# Reshaping a Nanobody Against an XRE Family Transcriptional Regulator

The target is an XRE family transcriptional regulator from Alphaproteobacteria, possibly one domain of the full protein, and the binder is a 121-residue nanobody.

Target sequence: MKLREQVGLNIRNLRNSRGLSQEQLALAADLDRSYISEIELAKNSASIDVLERIADALEVDPKELFNERG

Starting binder sequence: QVQLVETGGGSVQAGDSLTLSCAASERIDSFFLMGWYRQVPGKEREPVAALNLETGSTNYADSVEGRFTISRDNAKNTMYLRMSSLKPEDTAVYYCAARSRDSSGRFERYWGQGTQVTVSS

Residues are numbered sequentially along each chain, not by an antibody scheme. Every structure and every stated effect on binding comes from a prediction model, not a laboratory measurement.

The site on the target combines helical surface with loops. One part, around Gln24, Leu27 and Ala28, is partly nonpolar and leads to the loop residue Asp30. Another is strongly acidic, with Glu52 and Asp56 on a helix and Asp61 in a loop, though Arg53 adds a positive charge. In the starting pose, the binder's Leu33 (CDR1) packs on Asp30 and its Asn52 (CDR2) hydrogen-bonds to the same residue. Pro47, in the framework, covers Gln24, Leu27 and Ala28. CDR3 supplies arginines at 99, 101, 106 and 109, which pair with the acidic residues, and Phe107, which lies against Glu52, Arg53 and Asp56.

## 1. N59F + F107T

The thing to know about N59F + F107T is that it is predicted to weaken the interaction with the target, and by a large margin. Asn59, in CDR2, only grazes the target's Leu27 and Asp30 beforehand, while Phe107 in CDR3 packs on Glu52, Arg53 and Asp56. The model finds no reliable placement for the variant. Threonine's smaller side chain may give up much of the Phe107 surface, but the pair cannot be separated. Neither replacement is kept.

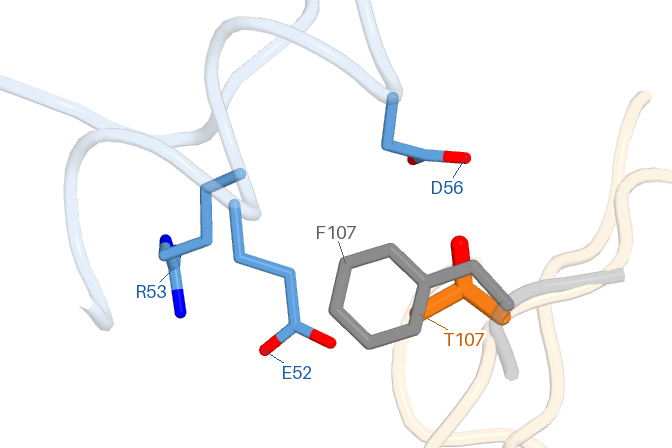
Close-up of F107T, with the old side chain in gray, the new one in orange and the target's Glu52, Arg53 and Asp56 in blue; the variant is laid onto the earlier design's pose. Throughout, dashed lines are the polar contacts of just the one model drawn; the text follows the consensus of the predictions, so the two can differ.

## 2. L33A + N52F

Against the target, the L33A + N52F form is predicted to perform far worse than the best design so far. The binder's Leu33 packs on the target's Asp30, and Asn52 hydrogen-bonds to that same aspartate. With both replaced, no pose can be trusted. Phenylalanine's side chain cannot supply the hydrogen bond, and alanine offers less surface, so either loss could contribute. The starting design stands.

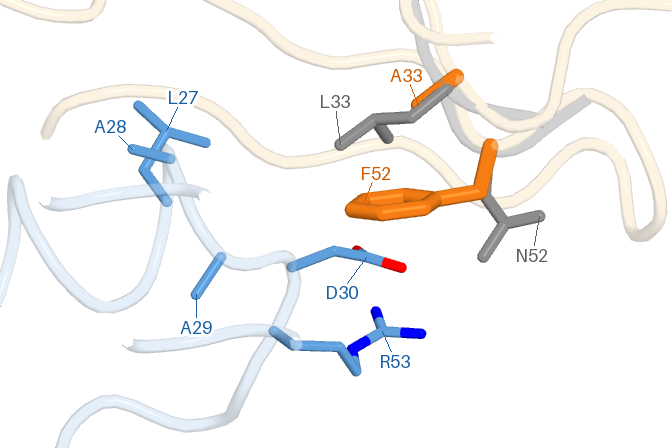
Close-up of N52F and L33A, laid onto the earlier design's pose, with the target's Leu27, Ala28, Ala29, Asp30 and Arg53.

## 3. R109Y

Here R109Y is predicted to lower binding, and severely. Arg109, in CDR3, forms a salt bridge with the target's Asp56, and its side chain also hydrogen-bonds to that residue's backbone. The tyrosine variant has no dependable pose. A likely reason is charge: tyrosine is normally neutral and cannot replace the salt bridge. Arg109 stays.

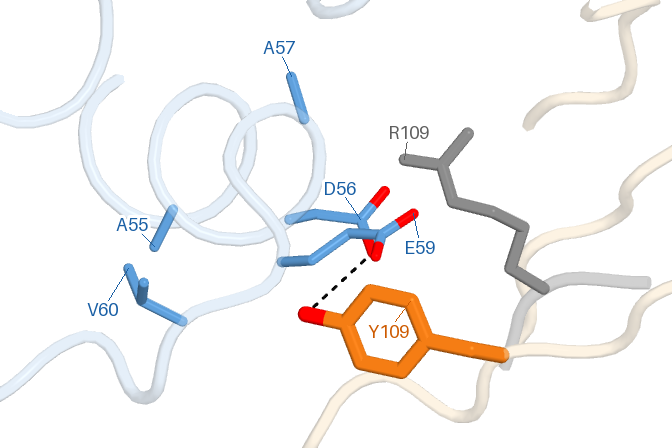
Close-up of R109Y, with the target's Ala55, Asp56, Ala57, Glu59 and Val60.

## 4. F107L + R109H

If F107L + R109H is applied to the binder, binding is expected to go down, though the drop is less drastic than a collapse. Leu107 still packs on the target's Glu52 and Asp56 but no longer on Arg53. His109 leaves Asp56 and rests on Glu59 instead. Histidine is a less dependable positive charge than arginine, which may explain part of the loss; the share due to leucine is unknown. Neither replacement is carried forward.

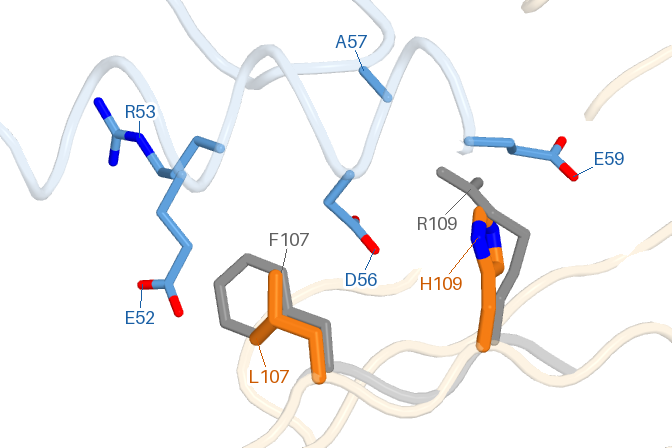
Close-up of R109H and F107L, with the target's Glu52, Arg53, Asp56, Ala57 and Glu59.

## 5. F107A

The binder with F107A should bind the target far less avidly than the best design so far, according to the model. This variant tests position 107 alone. Phe107 spreads over the target's Glu52, Arg53 and Asp56; with alanine there, the predicted complex loses its definition. The natural inference is size, since alanine's single methyl group cannot cover the same area. Phe107 is retained.

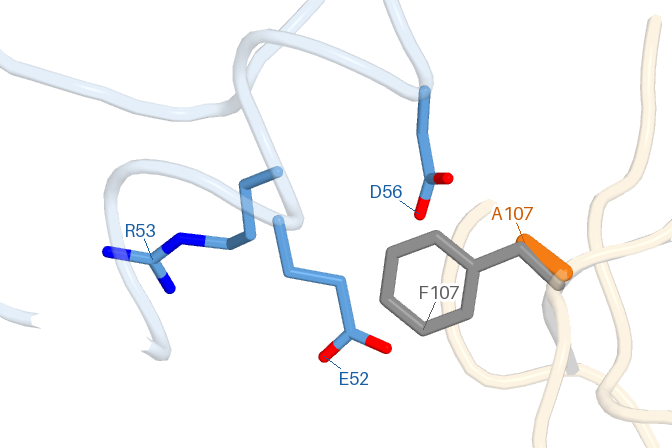
Close-up of F107A, with the target's Glu52, Arg53 and Asp56.

## 6. R99P

Flagging R99P: probably tighter than the best design so far, on the model's prediction. Arg99, in CDR3, packs on the target's Asp56 and forms a salt bridge with it. Pro99 keeps the packing but gives up the charge pairing, and the whole pose shifts. The binder's Phe32 (CDR1) now packs on Glu52, Arg53 and Asp56, while Leu33 leaves Asp30, Glu46 loses its hydrogen bond to Gln24, and Asp62 loses its backbone hydrogen bond to Glu23. The new aromatic contact may more than repay these losses. R99P is carried forward.

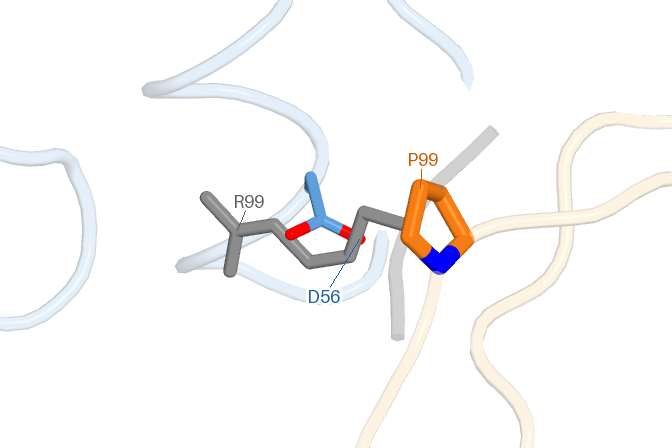
Close-up of R99P, with the target's Asp56; the old binder is laid onto the new pose.

## 7. N59M

The thing to know about N59M is that it is predicted to weaken the interaction with the target, again by a large margin. In the shifted pose, the binder's Asn59 packs on the target's Leu27, and its side chain hydrogen-bonds to the backbone of Leu31. The methionine variant yields no firm pose. Methionine can offer nonpolar surface but not the amide's hydrogen bonding, a plausible cause of the loss. Asn59 remains.

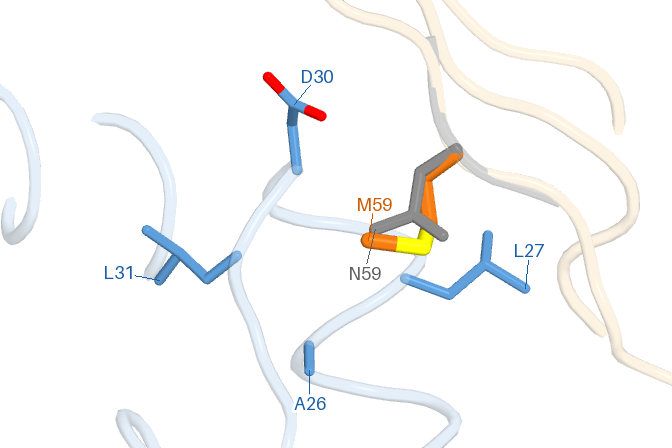
Close-up of N59M, laid onto the earlier design's pose, with the target's Ala26, Leu27, Asp30 and Leu31.

## 8. F32L + P99L + F107R

Against the target, the F32L + P99L + F107R form is predicted to perform worse than the best design so far. Arg107 gains salt bridges with the target's Glu52 and Asp56, and Leu99 still packs on Asp56, but Leu32 holds no lasting contact where Phe32 covered Glu52, Arg53 and Asp56. Elsewhere, Asn59 trades its Leu27 and Leu31 contacts for a hydrogen bond to Asp30. The added charge pairs apparently do not compensate for the lost aromatic surface, although three replacements are mixed here. None is kept.

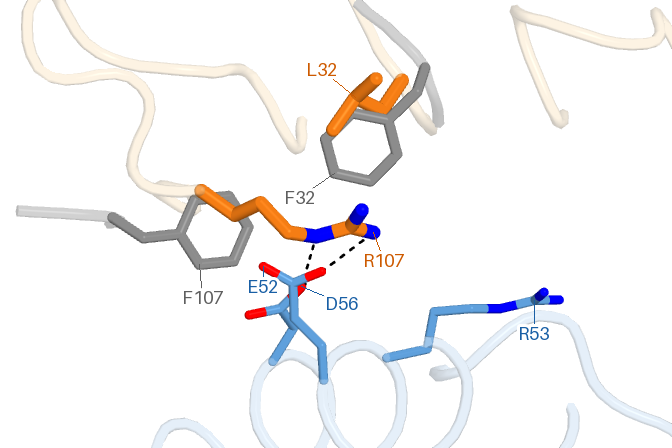
Close-up of F107R and F32L, with the target's Glu52, Arg53 and Asp56; the old binder is laid onto the new pose.

## 9. N59A + P99L

Here N59A + P99L is predicted to lower binding by a wide margin. Before the change, the binder's Asn59 packs on the target's Leu27 and hydrogen-bonds to the backbone of Leu31, while Pro99 packs on Asp56. Afterward, neither new residue can be placed with confidence. Alanine has no polar group to replace the asparagine hydrogen bond, but P99L may also contribute. Both positions keep their previous residues.

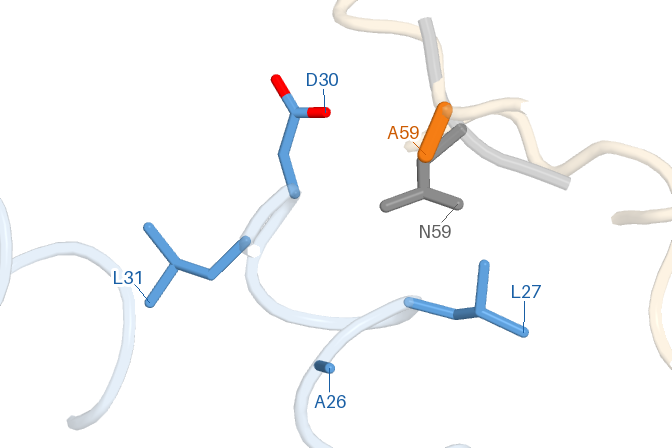
Close-up of N59A, with the target's Ala26, Leu27, Asp30 and Leu31.

## 10. P99L + F107Q + R109Y

If P99L + F107Q + R109Y is applied to the binder, binding is expected to go down steeply. Three CDR3 contacts are at stake: Pro99 on the target's Asp56; Phe107 on Asp56, Val60, Asp61 and Pro62; and Arg109, which pairs with Asp56 and also packs on Glu59. The variant's pose is too uncertain to read. Loss of the Arg109 charge is a likely contributor, but the three effects cannot be divided. The best design so far is unchanged.

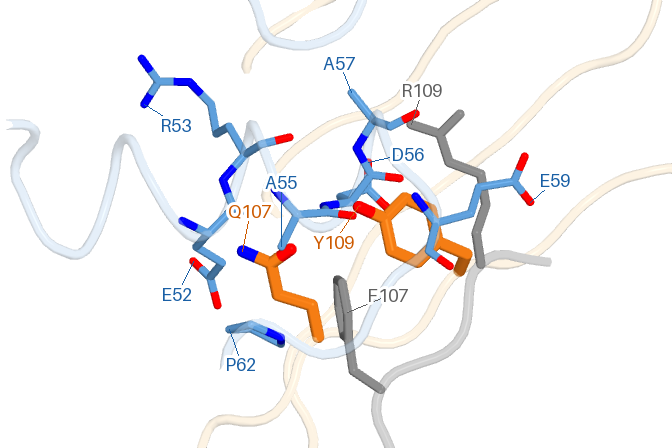
Close-up of F107Q and R109Y, laid onto the earlier design's pose, with the target's Glu52, Arg53, Ala55, Asp56, Ala57, Glu59 and Pro62.

## 11. F107L + E108R

The binder with F107L + E108R should bind the target more avidly than the best design so far, by the model's estimate. Leu107 packs on the target's Glu52 and Asp56, giving up Val60, Asp61 and Pro62. Glu108 had no lasting contact; Arg108 lightly touches Asp56. The binder's Leu33, Tyr37 and Glu44 gain packing on Asp30, Ala28 and Arg18, while Phe32 loses Glu52 and Asp56, and Ser57 loses its hydrogen bond to Asp30. Exchanging a negative charge for a positive one near acidic residues may help, but the two replacements are not tested apart. Both are carried forward.

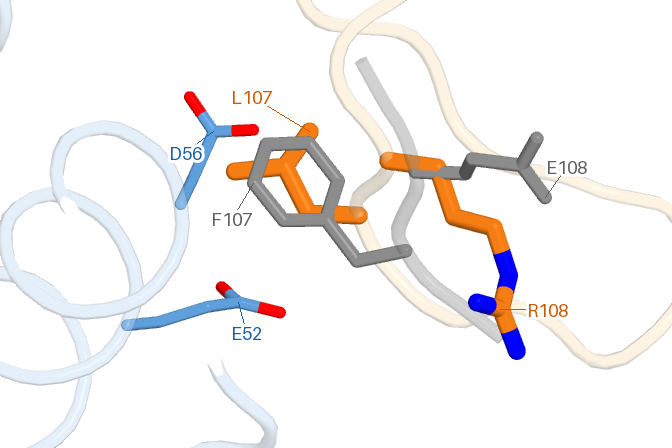
Close-up of F107L and E108R, with the target's Glu52 and Asp56; the old binder is laid onto the new pose.

## 12. N52F + R106L + R108M

Flagging N52F + R106L + R108M: probably much looser than the best design so far, as modelled. The binder's Asn52 hydrogen-bonds to the target's Asp30, Arg106 forms a salt bridge with Asp61, and Arg108 brushes Asp56. No trustworthy pose survives the combined change. Leucine and methionine carry no charge, so weaker attraction to the acidic surface is a reasonable inference, with N52F a possible further cause. All three original residues stay.

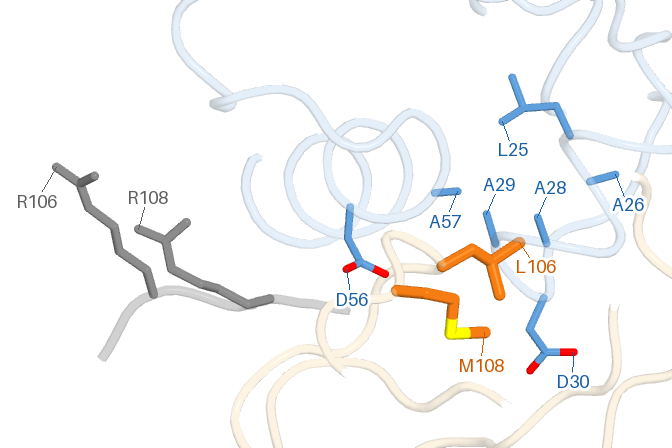
Close-up of R106L and R108M, laid onto the earlier design's pose, with the target's Leu25, Ala26, Ala28, Ala29, Asp30, Asp56 and Ala57.

## 13. L33N

The thing to know about L33N is that it is predicted to weaken the interaction with the target, and strongly. Yet the contact itself persists: Asn33 packs on the target's Asp30, as Leu33 does. Asparagine is more polar than leucine, which may suit this position less well, but the listed contacts do not explain so large a loss. Leu33 is kept.

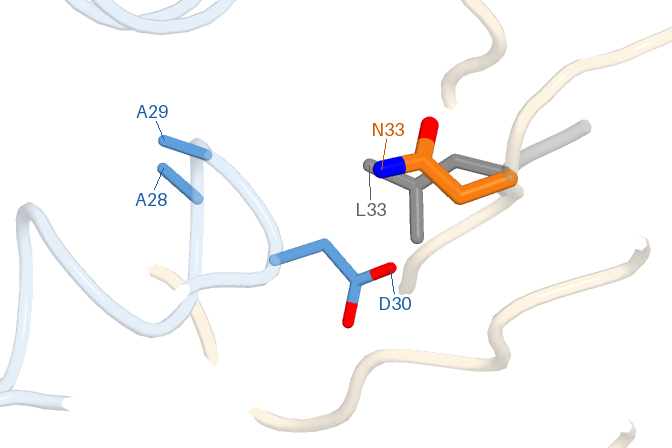
Close-up of L33N, with the target's Ala28, Ala29 and Asp30.

## 14. L33W + P99L + L107V

Against the target, the L33W + P99L + L107V form is predicted to perform far worse than the best design so far. The binder's Leu33 packs on the target's Asp30, Pro99 makes slight contact with Asp56, and Leu107 packs on Glu52 and Asp56. The variant has no well-defined pose. Tryptophan may be too bulky for position 33, and valine is smaller than leucine at 107, but no single replacement can be blamed. None is adopted.

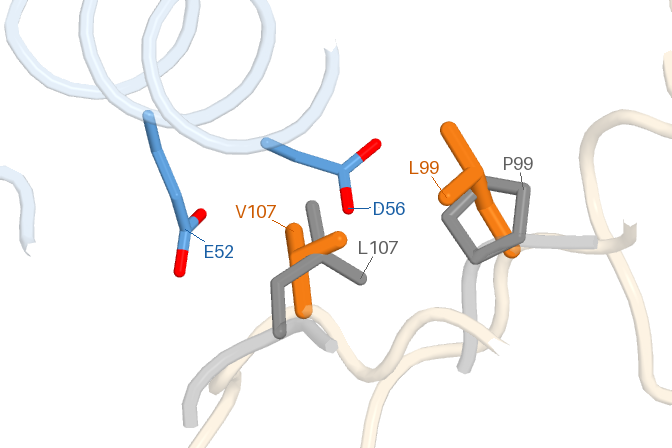
Close-up of L107V and P99L, laid onto the earlier design's pose, with the target's Glu52 and Asp56.

## 15. P99G

Here P99G is predicted to lower binding, with a large effect from one position. Pro99 touches the target's Asp56 only lightly; Gly99 has no lasting contact at all. The binder's Tyr37 also comes off Ala28, and the backbone hydrogen bond from Arg109 to Asp56 disappears. Glycine has no side chain to pack, and its greater flexibility may disturb the neighboring contacts. Pro99 stays.

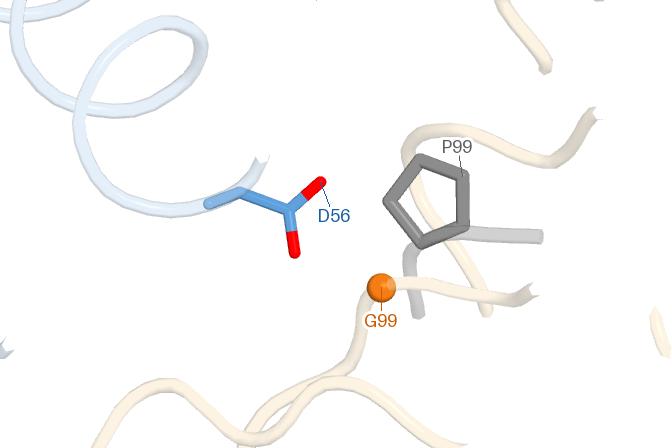
Close-up of P99G, with the target's Asp56.

## 16. L107H

If L107H is applied to the binder, binding is expected to stay about level. His107 makes only slight contact with the target's Glu52, whereas Leu107 packs on both Glu52 and Asp56. Meanwhile the binder's Phe32 regains Glu52 and Asp56, and Leu33 moves from Asp30 to Arg53. Tyr37 and Glu44 lose their packing on Ala28 and Arg18. The recovered aromatic contacts may offset the losses. With no clear gain, Leu107 is retained.

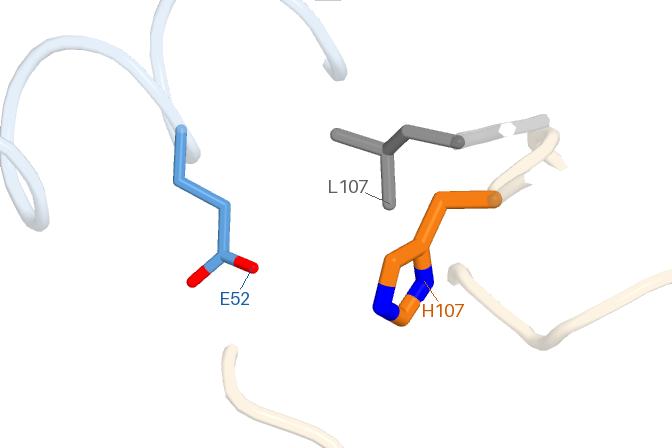
Close-up of L107H, with the target's Glu52; the old binder is laid onto the new pose.

## 17. L53I + S57R + S100G

The binder with L53I + S57R + S100G should bind the target more avidly than the best design so far, the model predicts. Positions 53 and 100 have no lasting target contact before or after. In CDR2, however, Arg57 packs on the target's Asp30 and forms salt bridges with Asp30 and Asp32, where Ser57 made no steady contact. Phe32 packs again on Glu52 and Asp56, and Leu33 moves from Asp30 to Ala29; Tyr37 and Glu44 lose their packing. Opposite charges make Arg57 a plausible contributor, but the replacements arrive together. All three are carried forward.

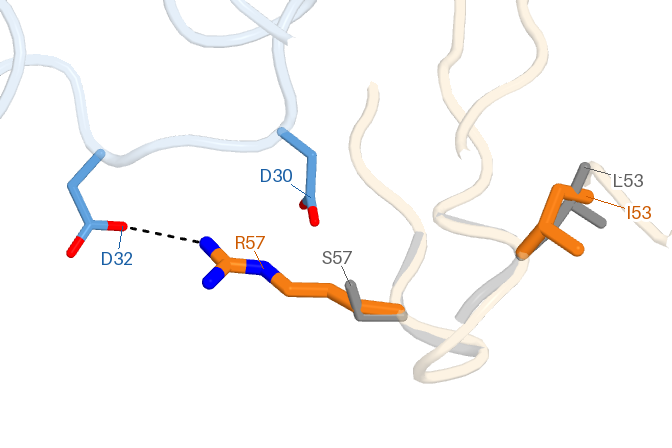
Close-up of S57R and L53I, with the target's Asp30 and Asp32; the old binder is laid onto the new pose.

## 18. R57K

Flagging R57K: probably far looser than the best design so far, on the model's prediction. The binder's Arg57 packs on the target's Asp30 and pairs with Asp30 and Asp32; Lys57 keeps the positive charge but holds none of these contacts. Charge alone therefore seems insufficient, and arginine's larger, differently shaped end group may matter. Arg57 stays.

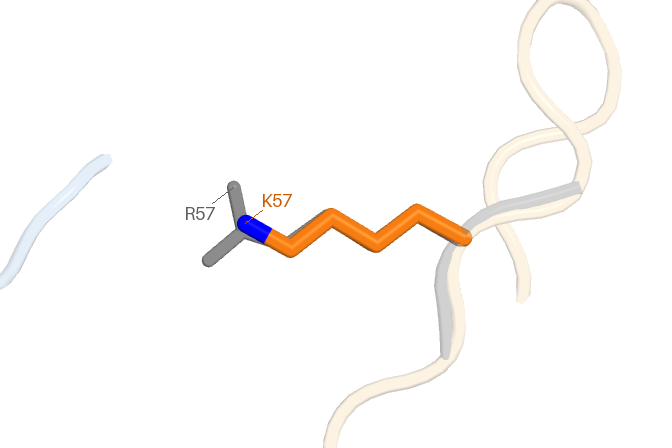
Close-up of R57K, with the old binder laid onto the new pose and no target residue close enough to be drawn.

## 19. F32K + P99R

The thing to know about F32K + P99R is that it is predicted to weaken the interaction with the target, by a large margin. Lys32 has no steady contact where Phe32 packs on the target's Glu52, Arg53 and Asp56. Arg99 forms a salt bridge with Asp56 but also sits near the like-charged Arg53. Leu33 returns to Asp30, while Asn52 and Arg57 lose packing there. The missing aromatic surface may outweigh the added charge pair, though the replacements are not separated. Neither is kept.

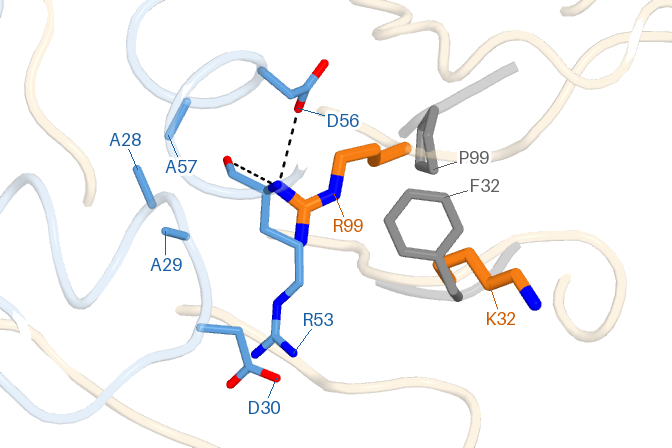
Close-up of P99R and F32K, with the target's Ala28, Ala29, Asp30, Arg53, Asp56 and Ala57; the old binder is laid onto the new pose.

The overall best is the variant with L53I + S57R + S100G, built on R99P and F107L + E108R. It is predicted to bind far better than the starting design.

Final binder sequence: QVQLVETGGGSVQAGDSLTLSCAASERIDSFFLMGWYRQVPGKEREPVAALNIETGRTNYADSVEGRFTISRDNAKNTMYLRMSSLKPEDTAVYYCAAPGRDSSGRLRRYWGQGTQVTVSS

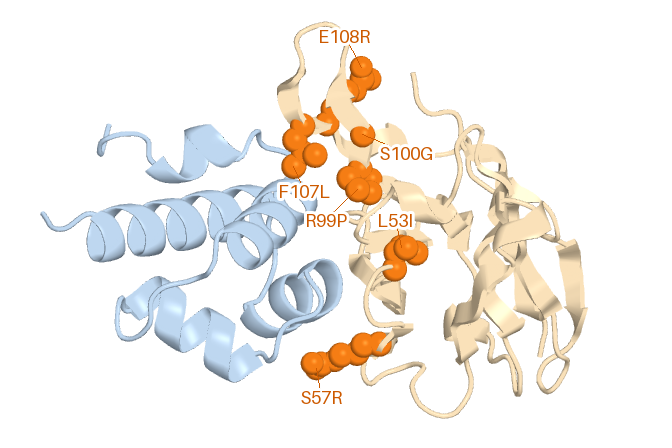
The whole final complex, with the target in pale blue, the binder in pale orange and the side chains that differ from the start as orange spheres.

## What this target wants from a binder

The predictions favor a binder that pairs arginines with the target's acidic residues and fills the space between them with well-fitted packing. Arg109 is the clearest anchor: it engages Asp56, and tyrosine alone there is predicted to be very costly. Arg57 reaches Asp30 and Asp32, and lysine is a poor substitute. Arg101 and Arg106 pair with Glu52 and Glu64 in the final pose, though position 106 is tested only in company.

At position 99, proline is favored over arginine in the first design and over glycine later; leucine appears only in losing combinations. Position 107 needs a side chain of some size. Alanine fails there, while leucine and histidine are predicted to be nearly equal in the later design. Phe32 offers aromatic packing on Glu52, Arg53 and Asp56, and its replacements fare poorly, but always alongside other changes.

In the region around Leu27 and Asp30, the predictions favor leucine at 33 and asparagine at 59. Asn52 also appears valuable for its hydrogen bond to Asp30, although it is never replaced alone. What to avoid is trading these fitted residues for merely greasy or merely charged ones: a new salt bridge does not guarantee a better prediction if packing is lost elsewhere.